The target is a phage protein from Lactobacillaceae: MSDDELLLILKTNLGISSTTRDTYLKPLLKSTRDELVNQKGIPVDDVTSEMFLVDLTAFRYRNRGEGVMPRNLAYRLHNLMIHRQGEQSRAASTDGGGD
The binder is a nanobody, numbered here sequentially from its first residue rather than by an antibody scheme: EVQLLESGGGLVQPGGSLRLSCAASGRYFMAYTLAWFRQAPGKERELVSEIKISGSTNYADSVKGRFTISRDNSKNTLYLQMNSLKPEDTAVYYCNARYKSRSSAIDYWGQGTLVTVSS

The predicted pose of the binder on its target:
Amino acid sequence: MSDDELLLILKTNLGISSTTRDTYLKPLLKSTRDELVNQKGIPVDDVTSEMFLVDLTAFRYRNRGEGVMPRNLAYRLHNLMIHRQGEQSRAASTDGGGD
Amino acid sequence: EVQLLESGGGLVQPGGSLRLSCAASGRYFMAYTLAWFRQAPGKERELVSEIKISGSTNYADSVKGRFTISRDNSKNTLYLQMNSLKPEDTAVYYCNARYKSRSSAIDYWGQGTLVTVSS
């Protein structure tokens, strides 16, 4: 799903129907994606990771970038990182020539 | 996982109206492109109407001006208002939800609801 499509879902989540917040919401979504990809190693390419990006971005918008991540979001982040680690382990085994 | 359940089908006279509903269970209903398909006996399943996450709608030429698709994200429900019904509209109507990511496309289907327009 494109960032423009994810923005529509994010705005629906937030109850926003206008474009007046887009100059803030677009960079917030992008910076949140870049953090997940570049710092957490999460490719954000399936329904589970894309909806986590939306929910984390919504949390950051509602809290003005302040506050401790809620337990449910922290749990979801942990599960995404564990899944990513499992994929890296499988890929390394495959590249290791059938060990 | 999304489960879809259609309702509102039945027997109606030509020129009559029906309203179909599709109740969805599961998460992220607002993230799906939603559609109604129909299948008449001996025919292939065909797209009737779709509504995207943007709210943009498409209609088959055979139903334009008579049918109206709508969605209510707060109730996880898709609707089809069918007016000026014709015998040719007789079919089983199916609800569809599609999520398209970069890595995959996922489709969910309801069991269908029968609409009979008797002349």
Every structure and every change in binding described below was predicted by computation, and none was confirmed by measurement.

## Trial 1: Y28S

The variant carried one substitution in the nanobody's CDR1, Y28S, made on the starting design, which served as the baseline. Y28S appears to impair binding to the target, with a large predicted loss. In the baseline, binder Y28 packed against target M51 and hydrogen-bonded to target D55 and R76. The variant gave no reliable placement, so the contacts of S28 cannot be read. A likely reason is size: serine is polar but has no aromatic ring to cover M51. Y28 was kept.

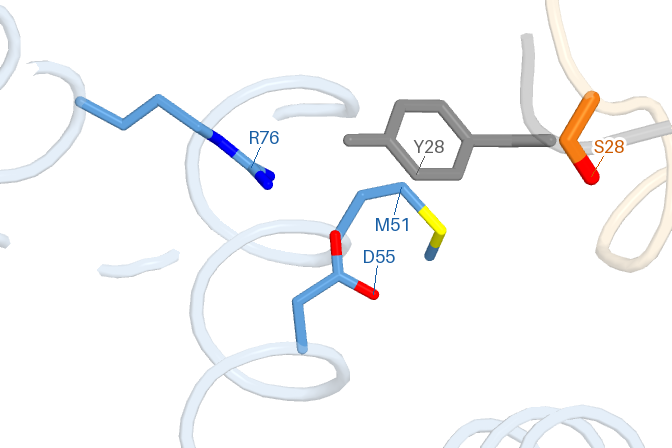
Y28S laid onto the earlier design's pose, with the old side chain in gray, the new one in orange and target residues M51, D55 and R76 in blue. Dashes in these pictures mark polar contacts in a single prediction; the text follows the consensus of the predictions, so the two can differ.

## Trial 2: Y28K + I53F

This variant paired Y28K in CDR1 with I53F in CDR2. On this binder, the pair is predicted to bind the target much more loosely. Binder I53 had packed on target E5, L8 and I9, while Y28 held M51, D55 and R76. Neither new side chain could be placed dependably. Lysine brings a positive charge close to R76, which is also positive, and that may have hurt. Phenylalanine is still nonpolar but larger than isoleucine, and its share of the loss cannot be separated. The baseline stayed as it was.

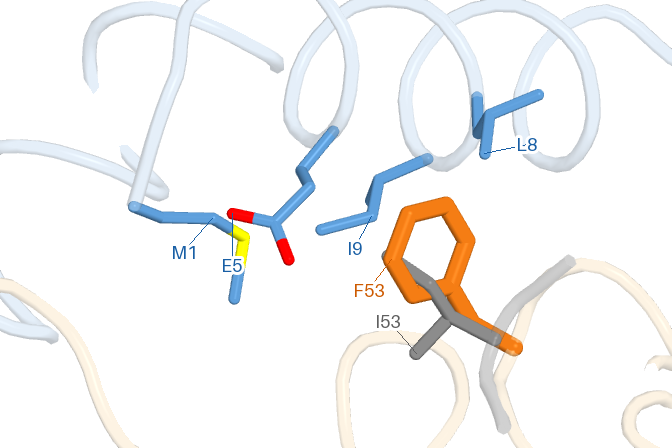
I53F laid onto the earlier design's pose, near target residues M1, E5, L8 and I9.

## Trial 3: I53R + S101N

Here I53R in CDR2 was joined by S101N in CDR3. The predicted binding outlook was strongly negative. The baseline's I53 sat against E5, L8 and I9 of the target, and the side chain of S101 hydrogen-bonded to the backbone of target D45. The model offered no trustworthy position for either replacement. Arginine could in principle have paired with the acidic E5, but it would also have placed a charge beside the nonpolar L8 and I9, a plausible cost. Because the two changes came together, neither can be blamed alone. Neither was carried forward.

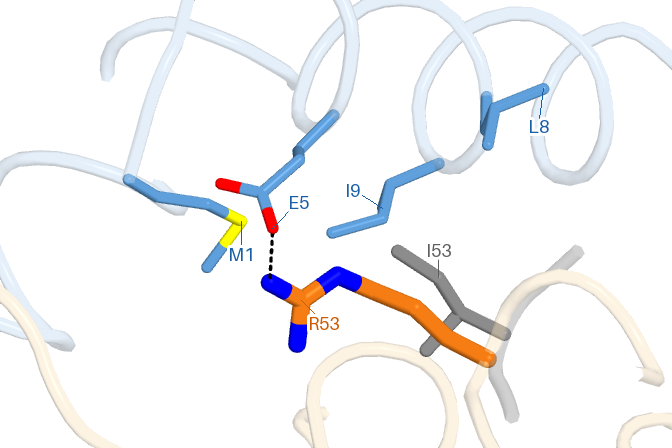
I53R near target residues M1, E5, L8 and I9.

## Trial 4: I53T + S101A

The same two positions changed again, this time to smaller or less polar side chains: I53T and S101A. The pair appears to impair binding to the target, a clear predicted loss though not among the largest. Threonine is smaller and more polar than isoleucine, so it probably covers L8 and I9 less well. Alanine has no side-chain group able to hydrogen-bond to the backbone of D45. Both ideas remain inferences, since the modelled interface was again too uncertain to show contacts. The baseline kept I53 and S101.

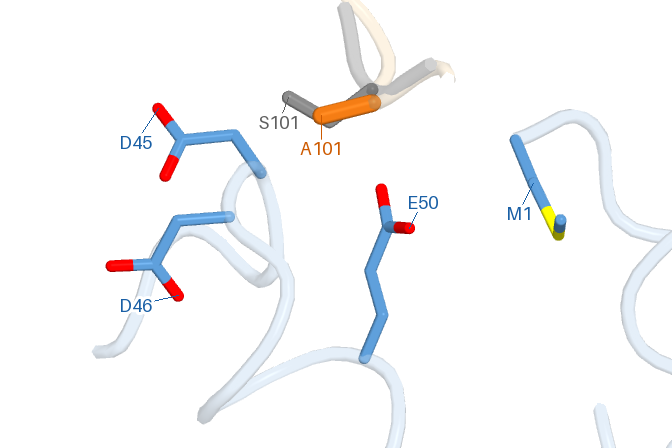
S101A near target residues M1, D45, D46 and E50.

## Trial 5: Y99T

This variant had a single substitution in CDR3, Y99T. On this binder, it is predicted to bind the target far more loosely. Binder Y99 had packed on target M1, V47 and M51 and hydrogen-bonded to E50. For T99 no dependable arrangement emerged. Threonine keeps a hydroxyl but loses the ring, so the likely problem is lost bulk against the three nonpolar residues. Y99 stayed in the baseline.

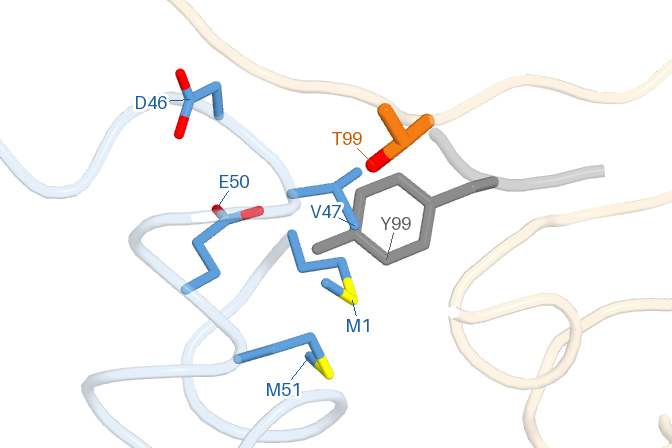
Y99T near target residues M1, D46, V47, E50 and M51.

## Trial 6: S103K

One CDR3 residue changed, S103K. The predicted binding outlook was strongly positive. In the starting design, the side chain of S103 hydrogen-bonded to the backbone of target D45. K103 instead formed a salt bridge with D45, packed on D45 and D46, and made a backbone-to-backbone hydrogen bond with D45. Its neighbors gained contacts too: S101 hydrogen-bonded to E50, R102 packed on D45, and S104 hydrogen-bonded to the backbone of V47. The simplest inference is charge: a positive side chain suits a stretch of the target bearing two adjacent acids. S103K was carried forward into a new baseline.

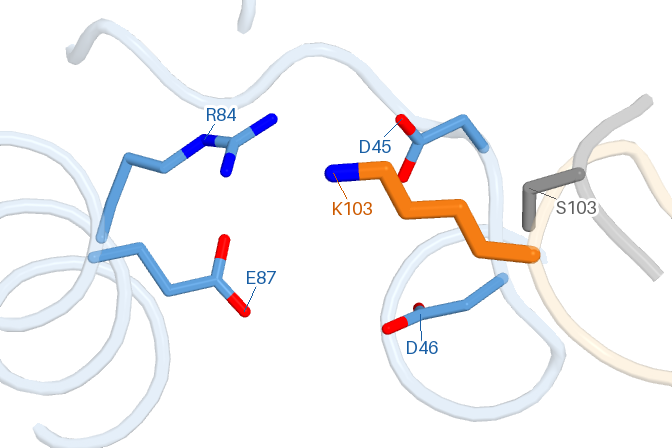
S103K near target residues D45, D46, R84 and E87.

## Trial 7: Y28D + Y99H

Two tyrosines were replaced on the new baseline, Y28D in CDR1 and Y99H in CDR3. The pair appears to impair binding to the target, with a large predicted loss. Y28 was now packing on M51 and D55 and hydrogen-bonding to D55, while Y99 still covered M1, V47 and M51 and reached E50. Contacts for the new residues could not be assigned with any confidence. Aspartate puts a negative charge near the acidic D55 and gives up the ring, which probably counts against it. The effect of histidine cannot be isolated. Both tyrosines were retained.

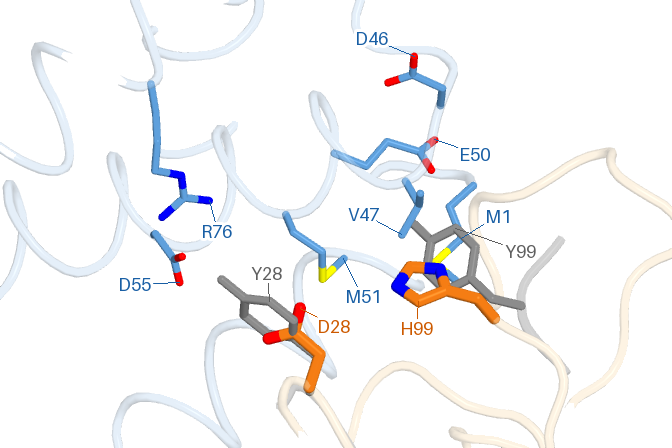
Y28D and Y99H laid onto the earlier design's pose, near target residues M1, D46, V47, E50, M51, D55 and R76.

## Trial 8: S101T + R102E

Two neighbors in CDR3 changed together, S101T and R102E. On this binder, the pair is predicted to bind the target much more loosely. T101 kept the hydrogen bond to the backbone of D45 and packed on D46, but lost the one to E50. R102 had formed a salt bridge with D45, packed on it and shared a backbone-to-backbone hydrogen bond with it; E102 had no lasting contact with the target. K103 and S104 also lost some of their contacts with D45, D46 and V47. Reversing the charge beside an acidic patch is a plausible cause, though S101T may have contributed. The baseline was unchanged.

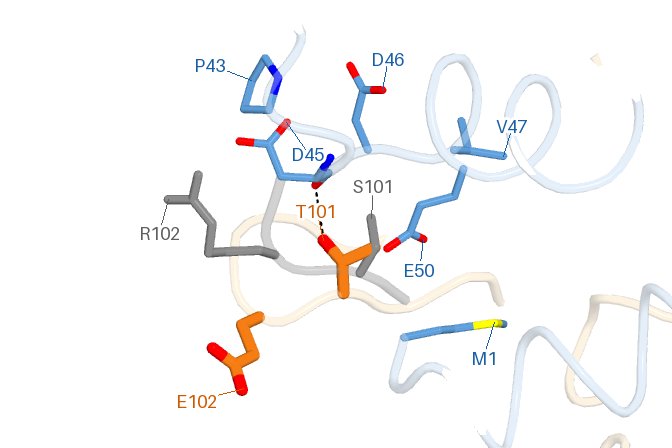
S101T and R102E near target residues M1, P43, D45, D46, V47 and E50.

## Trial 9: A31W

A single CDR1 substitution, A31W, replaced a very small side chain with the largest one. The predicted binding outlook was strongly negative. Yet the contacts look richer: A31 had touched only I9 and M51, whereas W31 packed on M1, L6, I9, E50, M51 and V54, and M30 gained N13. Against that, Y28 no longer packed on D55, Y99 no longer packed on M51, and S101 lost its hydrogen bond to E50. These contacts do not clearly explain so large a loss. A31 remained in the baseline.

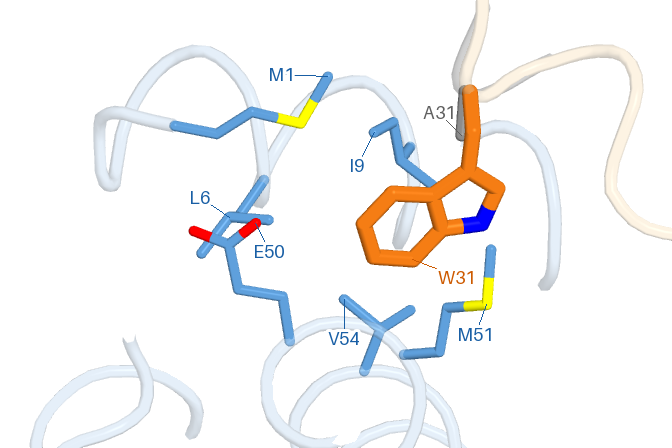
A31W near target residues M1, L6, I9, E50, M51 and V54.

## Trial 10: Y28F + S104I

This variant combined Y28F in CDR1 with S104I in CDR3. The pair appears to impair binding to the target, again by a large predicted margin. F28 still packed on M51, and added V47, but it lost the contacts with D55, including the hydrogen bond. S104 had packed on V47 and hydrogen-bonded to its backbone; I104 made only a marginal approach to D45. Both substitutions remove a hydroxyl, so lost polar contacts are a reasonable inference, without showing which mattered more. Y28 and S104 were kept.

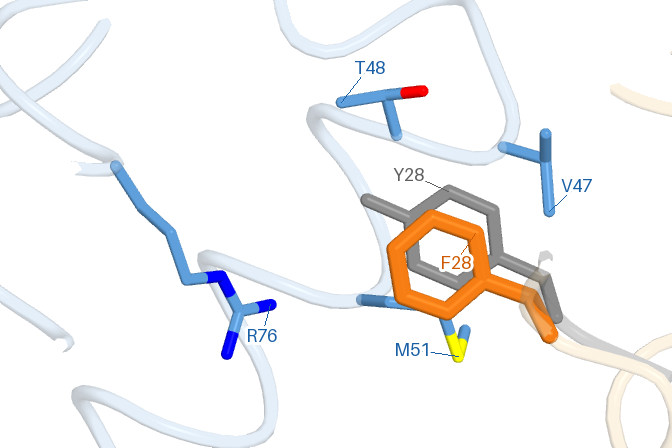
Y28F, with the old binder laid onto the new pose, near target residues V47, T48, M51 and R76.

## Trial 11: M30Y + A31W

Two adjacent CDR1 residues changed, M30Y and A31W. On this binder, the pair is predicted to bind the target more tightly, a clear gain. W31 made the same broad set of contacts as in Trial 9, and the same contacts of Y28, Y99 and S101 were lost. What differed was residue 30. M30 had packed on I9 and T12; Y30 packed on I9, T12 and N13 and hydrogen-bonded to N13. Since A31W alone was predicted to be harmful, the tyrosine seems to be what makes the tryptophan tolerable, perhaps through its polar contact with N13. M30Y alone was not tried. Both substitutions entered the baseline.

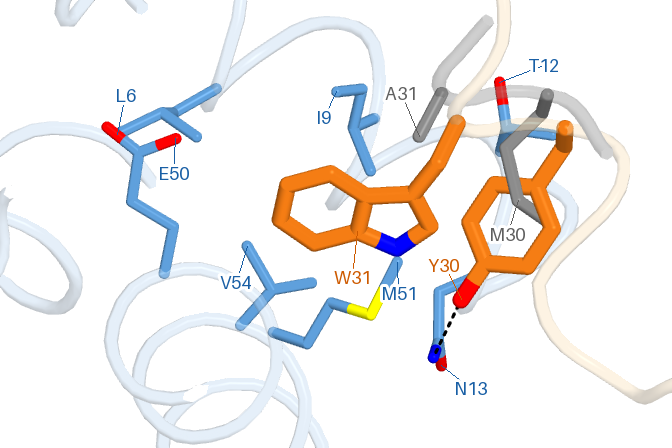
M30Y and A31W near target residues L6, I9, T12, N13, E50, M51 and V54.

## Trial 12: Y99I + R102G

Both substitutions lay in CDR3, Y99I and R102G. The predicted binding outlook was strongly negative. The baseline's Y99 packed on M1 and V47 and hydrogen-bonded to E50 and to the backbone of V47, while R102 bridged to D45. The variant's interface could not be modelled reliably. Isoleucine is nonpolar but cannot hydrogen-bond to E50 through its side chain, and glycine removes the positive charge near D45. Either loss could account for the result. Neither change was adopted.

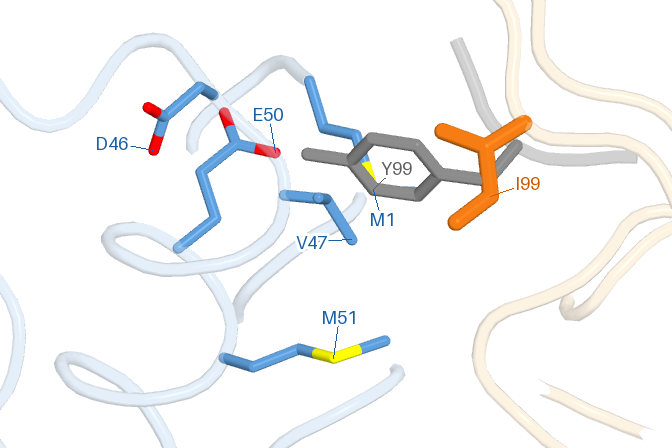
Y99I laid onto the earlier design's pose, near target residues M1, D46, V47, E50 and M51.

## Trial 13: S54D + I106L

This variant changed S54D in CDR2 and I106L in CDR3. The pair appears to improve binding to the target, a clear predicted gain. The contacts hardly moved: residue 54 stayed at the fringe of L8 before and after, and residue 106 packed on V47 as either isoleucine or leucine. They therefore do not explain the gain, and it cannot be assigned to one substitution. Both were carried forward.

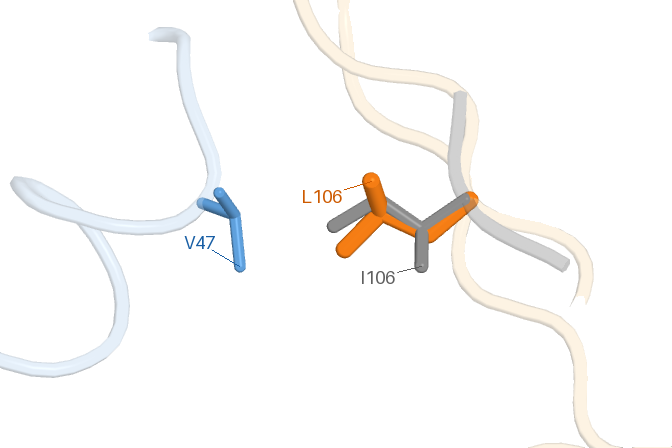
I106L near target residue V47.

## Trial 14: Y30G

The substitution Y30G returned to a CDR1 position already changed in the baseline. On this binder, it is predicted to bind the target far more loosely. Y30 had packed on I9, T12 and N13 and hydrogen-bonded to N13; G30 kept only a faint contact with I9. Glycine has no side chain to fill the space, which probably accounts for the loss. Y30 was retained.

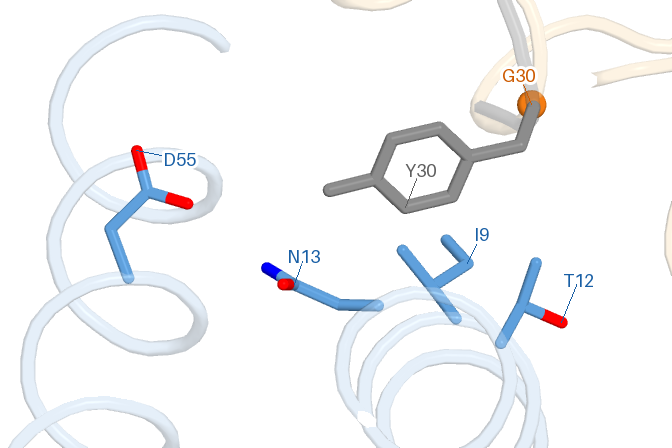
Y30G near target residues I9, T12, N13 and D55.

## Trial 15: Y30L

The same residue was replaced with a bulkier nonpolar one, Y30L. The predicted binding outlook was strongly negative. L30 still packed on T12 but lost I9 and N13, including the hydrogen bond. Elsewhere, Y28 lost its hydrogen bond to R76 and K103 its packing on D46. Nonpolar bulk alone seems insufficient here, probably because leucine cannot satisfy the polar N13. The baseline kept Y30.

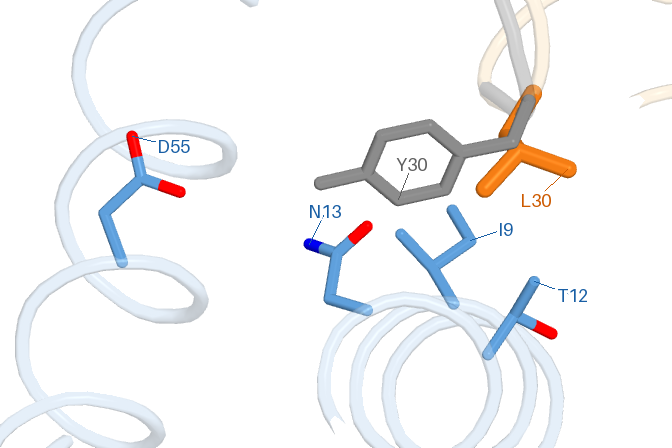
Y30L near target residues I9, T12, N13 and D55.

## Trial 16: Y28F + L106F

Y28F in CDR1 appeared again, now with L106F in CDR3. The pair appears to impair binding to the target, with a large predicted loss. F28 kept its packing on M51 but not the hydrogen bonds to D55 and R76. F106 still packed on V47. Y30 also lost its contacts with N13. The missing hydroxyl at position 28 is a likely contributor, although L106F cannot be cleared. Both residues were left unchanged in the baseline.

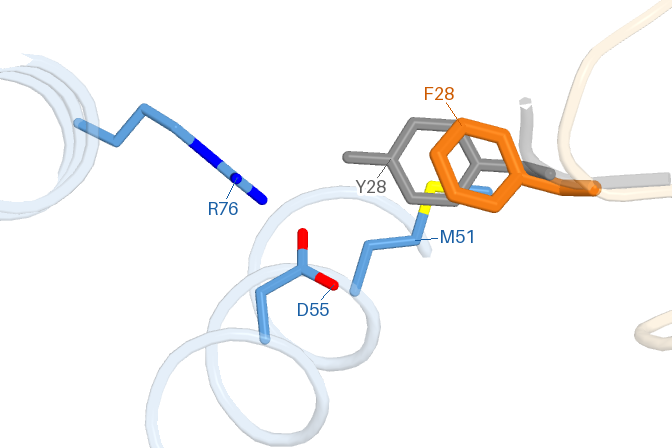
Y28F near target residues M51, D55 and R76.

## Trial 17: Y28E + Y32L

Two CDR1 tyrosines were replaced, Y28E and Y32L. On this binder, the pair is predicted to bind the target much more loosely. E28 still packed on M51 but lost the hydrogen bonds to D55 and R76. Y32 had been only peripheral to M51, and L32 made no stable contact. An acid near D55 is probably unfavorable, though the pairing leaves some doubt. The baseline did not change.

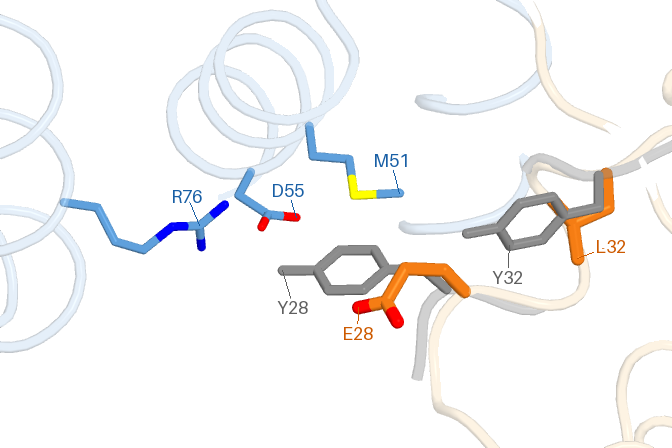
Y28E and Y32L near target residues M51, D55 and R76.

## Trial 18: Y99W + S101K

This variant joined Y99W and S101K, both in CDR3. The predicted binding outlook was strongly negative. Y99 had packed on M1 and V47 and hydrogen-bonded to E50, and the side chain of S101 had hydrogen-bonded to the backbone of D45. No dependable contacts could be read for W99 or K101. Tryptophan is aromatic but larger than tyrosine, so poor fit is possible; the separate effect of K101 is unknown. Neither was adopted.

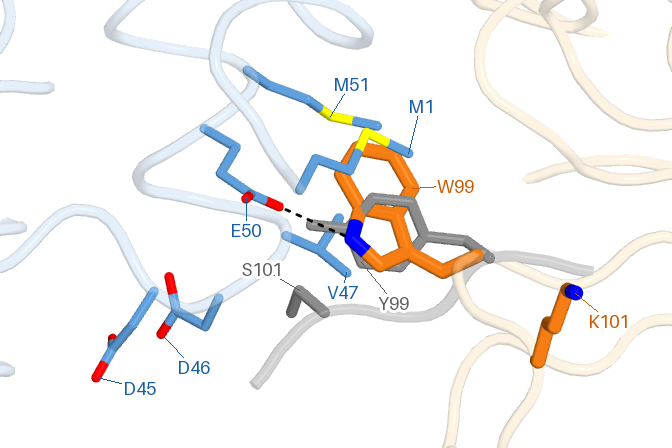
Y99W and S101K near target residues M1, D45, D46, V47, E50 and M51.

## The resulting design

The best design overall was the baseline set in Trial 13, carrying M30Y, A31W, S54D, S103K and I106L. Its predicted improvement over the starting nanobody is large: EVQLLESGGGLVQPGGSLRLSCAASGRYFYWYTLAWFRQAPGKERELVSEIKIDGSTNYADSVKGRFTISRDNSKNTLYLQMNSLKPEDTAVYYCNARYKSRKSALDYWGQGTLVTVSS

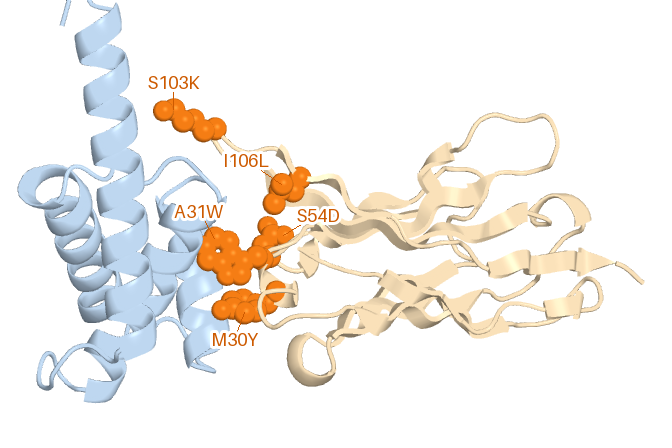
The whole complex, with the target in pale blue, the binder in pale orange and the side chains that differ from the start as orange spheres.

## What this target wants from a binder

In CDR1, the predictions favor tyrosine at position 28, with a ring for M51 and a hydroxyl near D55 and R76. Serine failed there alone; lysine, aspartate, glutamate and phenylalanine failed only in company. Tyrosine is also favored at position 30, beside I9, T12 and N13, when tryptophan occupies position 31. With that tryptophan in place, methionine, glycine and leucine at position 30 all fared far worse. W31 covers a broad, mostly nonpolar surface, but should not be introduced without Y30.

In CDR3, the predictions favor tyrosine at position 99, which combines bulk for M1 and V47 with a polar contact to E50. Threonine failed alone, and histidine, isoleucine and tryptophan failed within pairs. Near D45 and D46, a positive side chain is favored: K103 gave a large predicted gain by itself, and keeping R102 looks prudent, since glutamate and glycine there appeared only in losing pairs. Serines 101 and 104 are best kept for their hydrogen bonds, with the same reservation.

In CDR2, I53 suits E5, L8 and I9, although its replacements were never tested alone. Leucine at 106 and aspartate at 54 are favored only as a pair, for reasons the contacts do not show. Above all, the predictions advise against trimming the tyrosines at 28, 30 and 99, and against placing acids beside D45 or D55.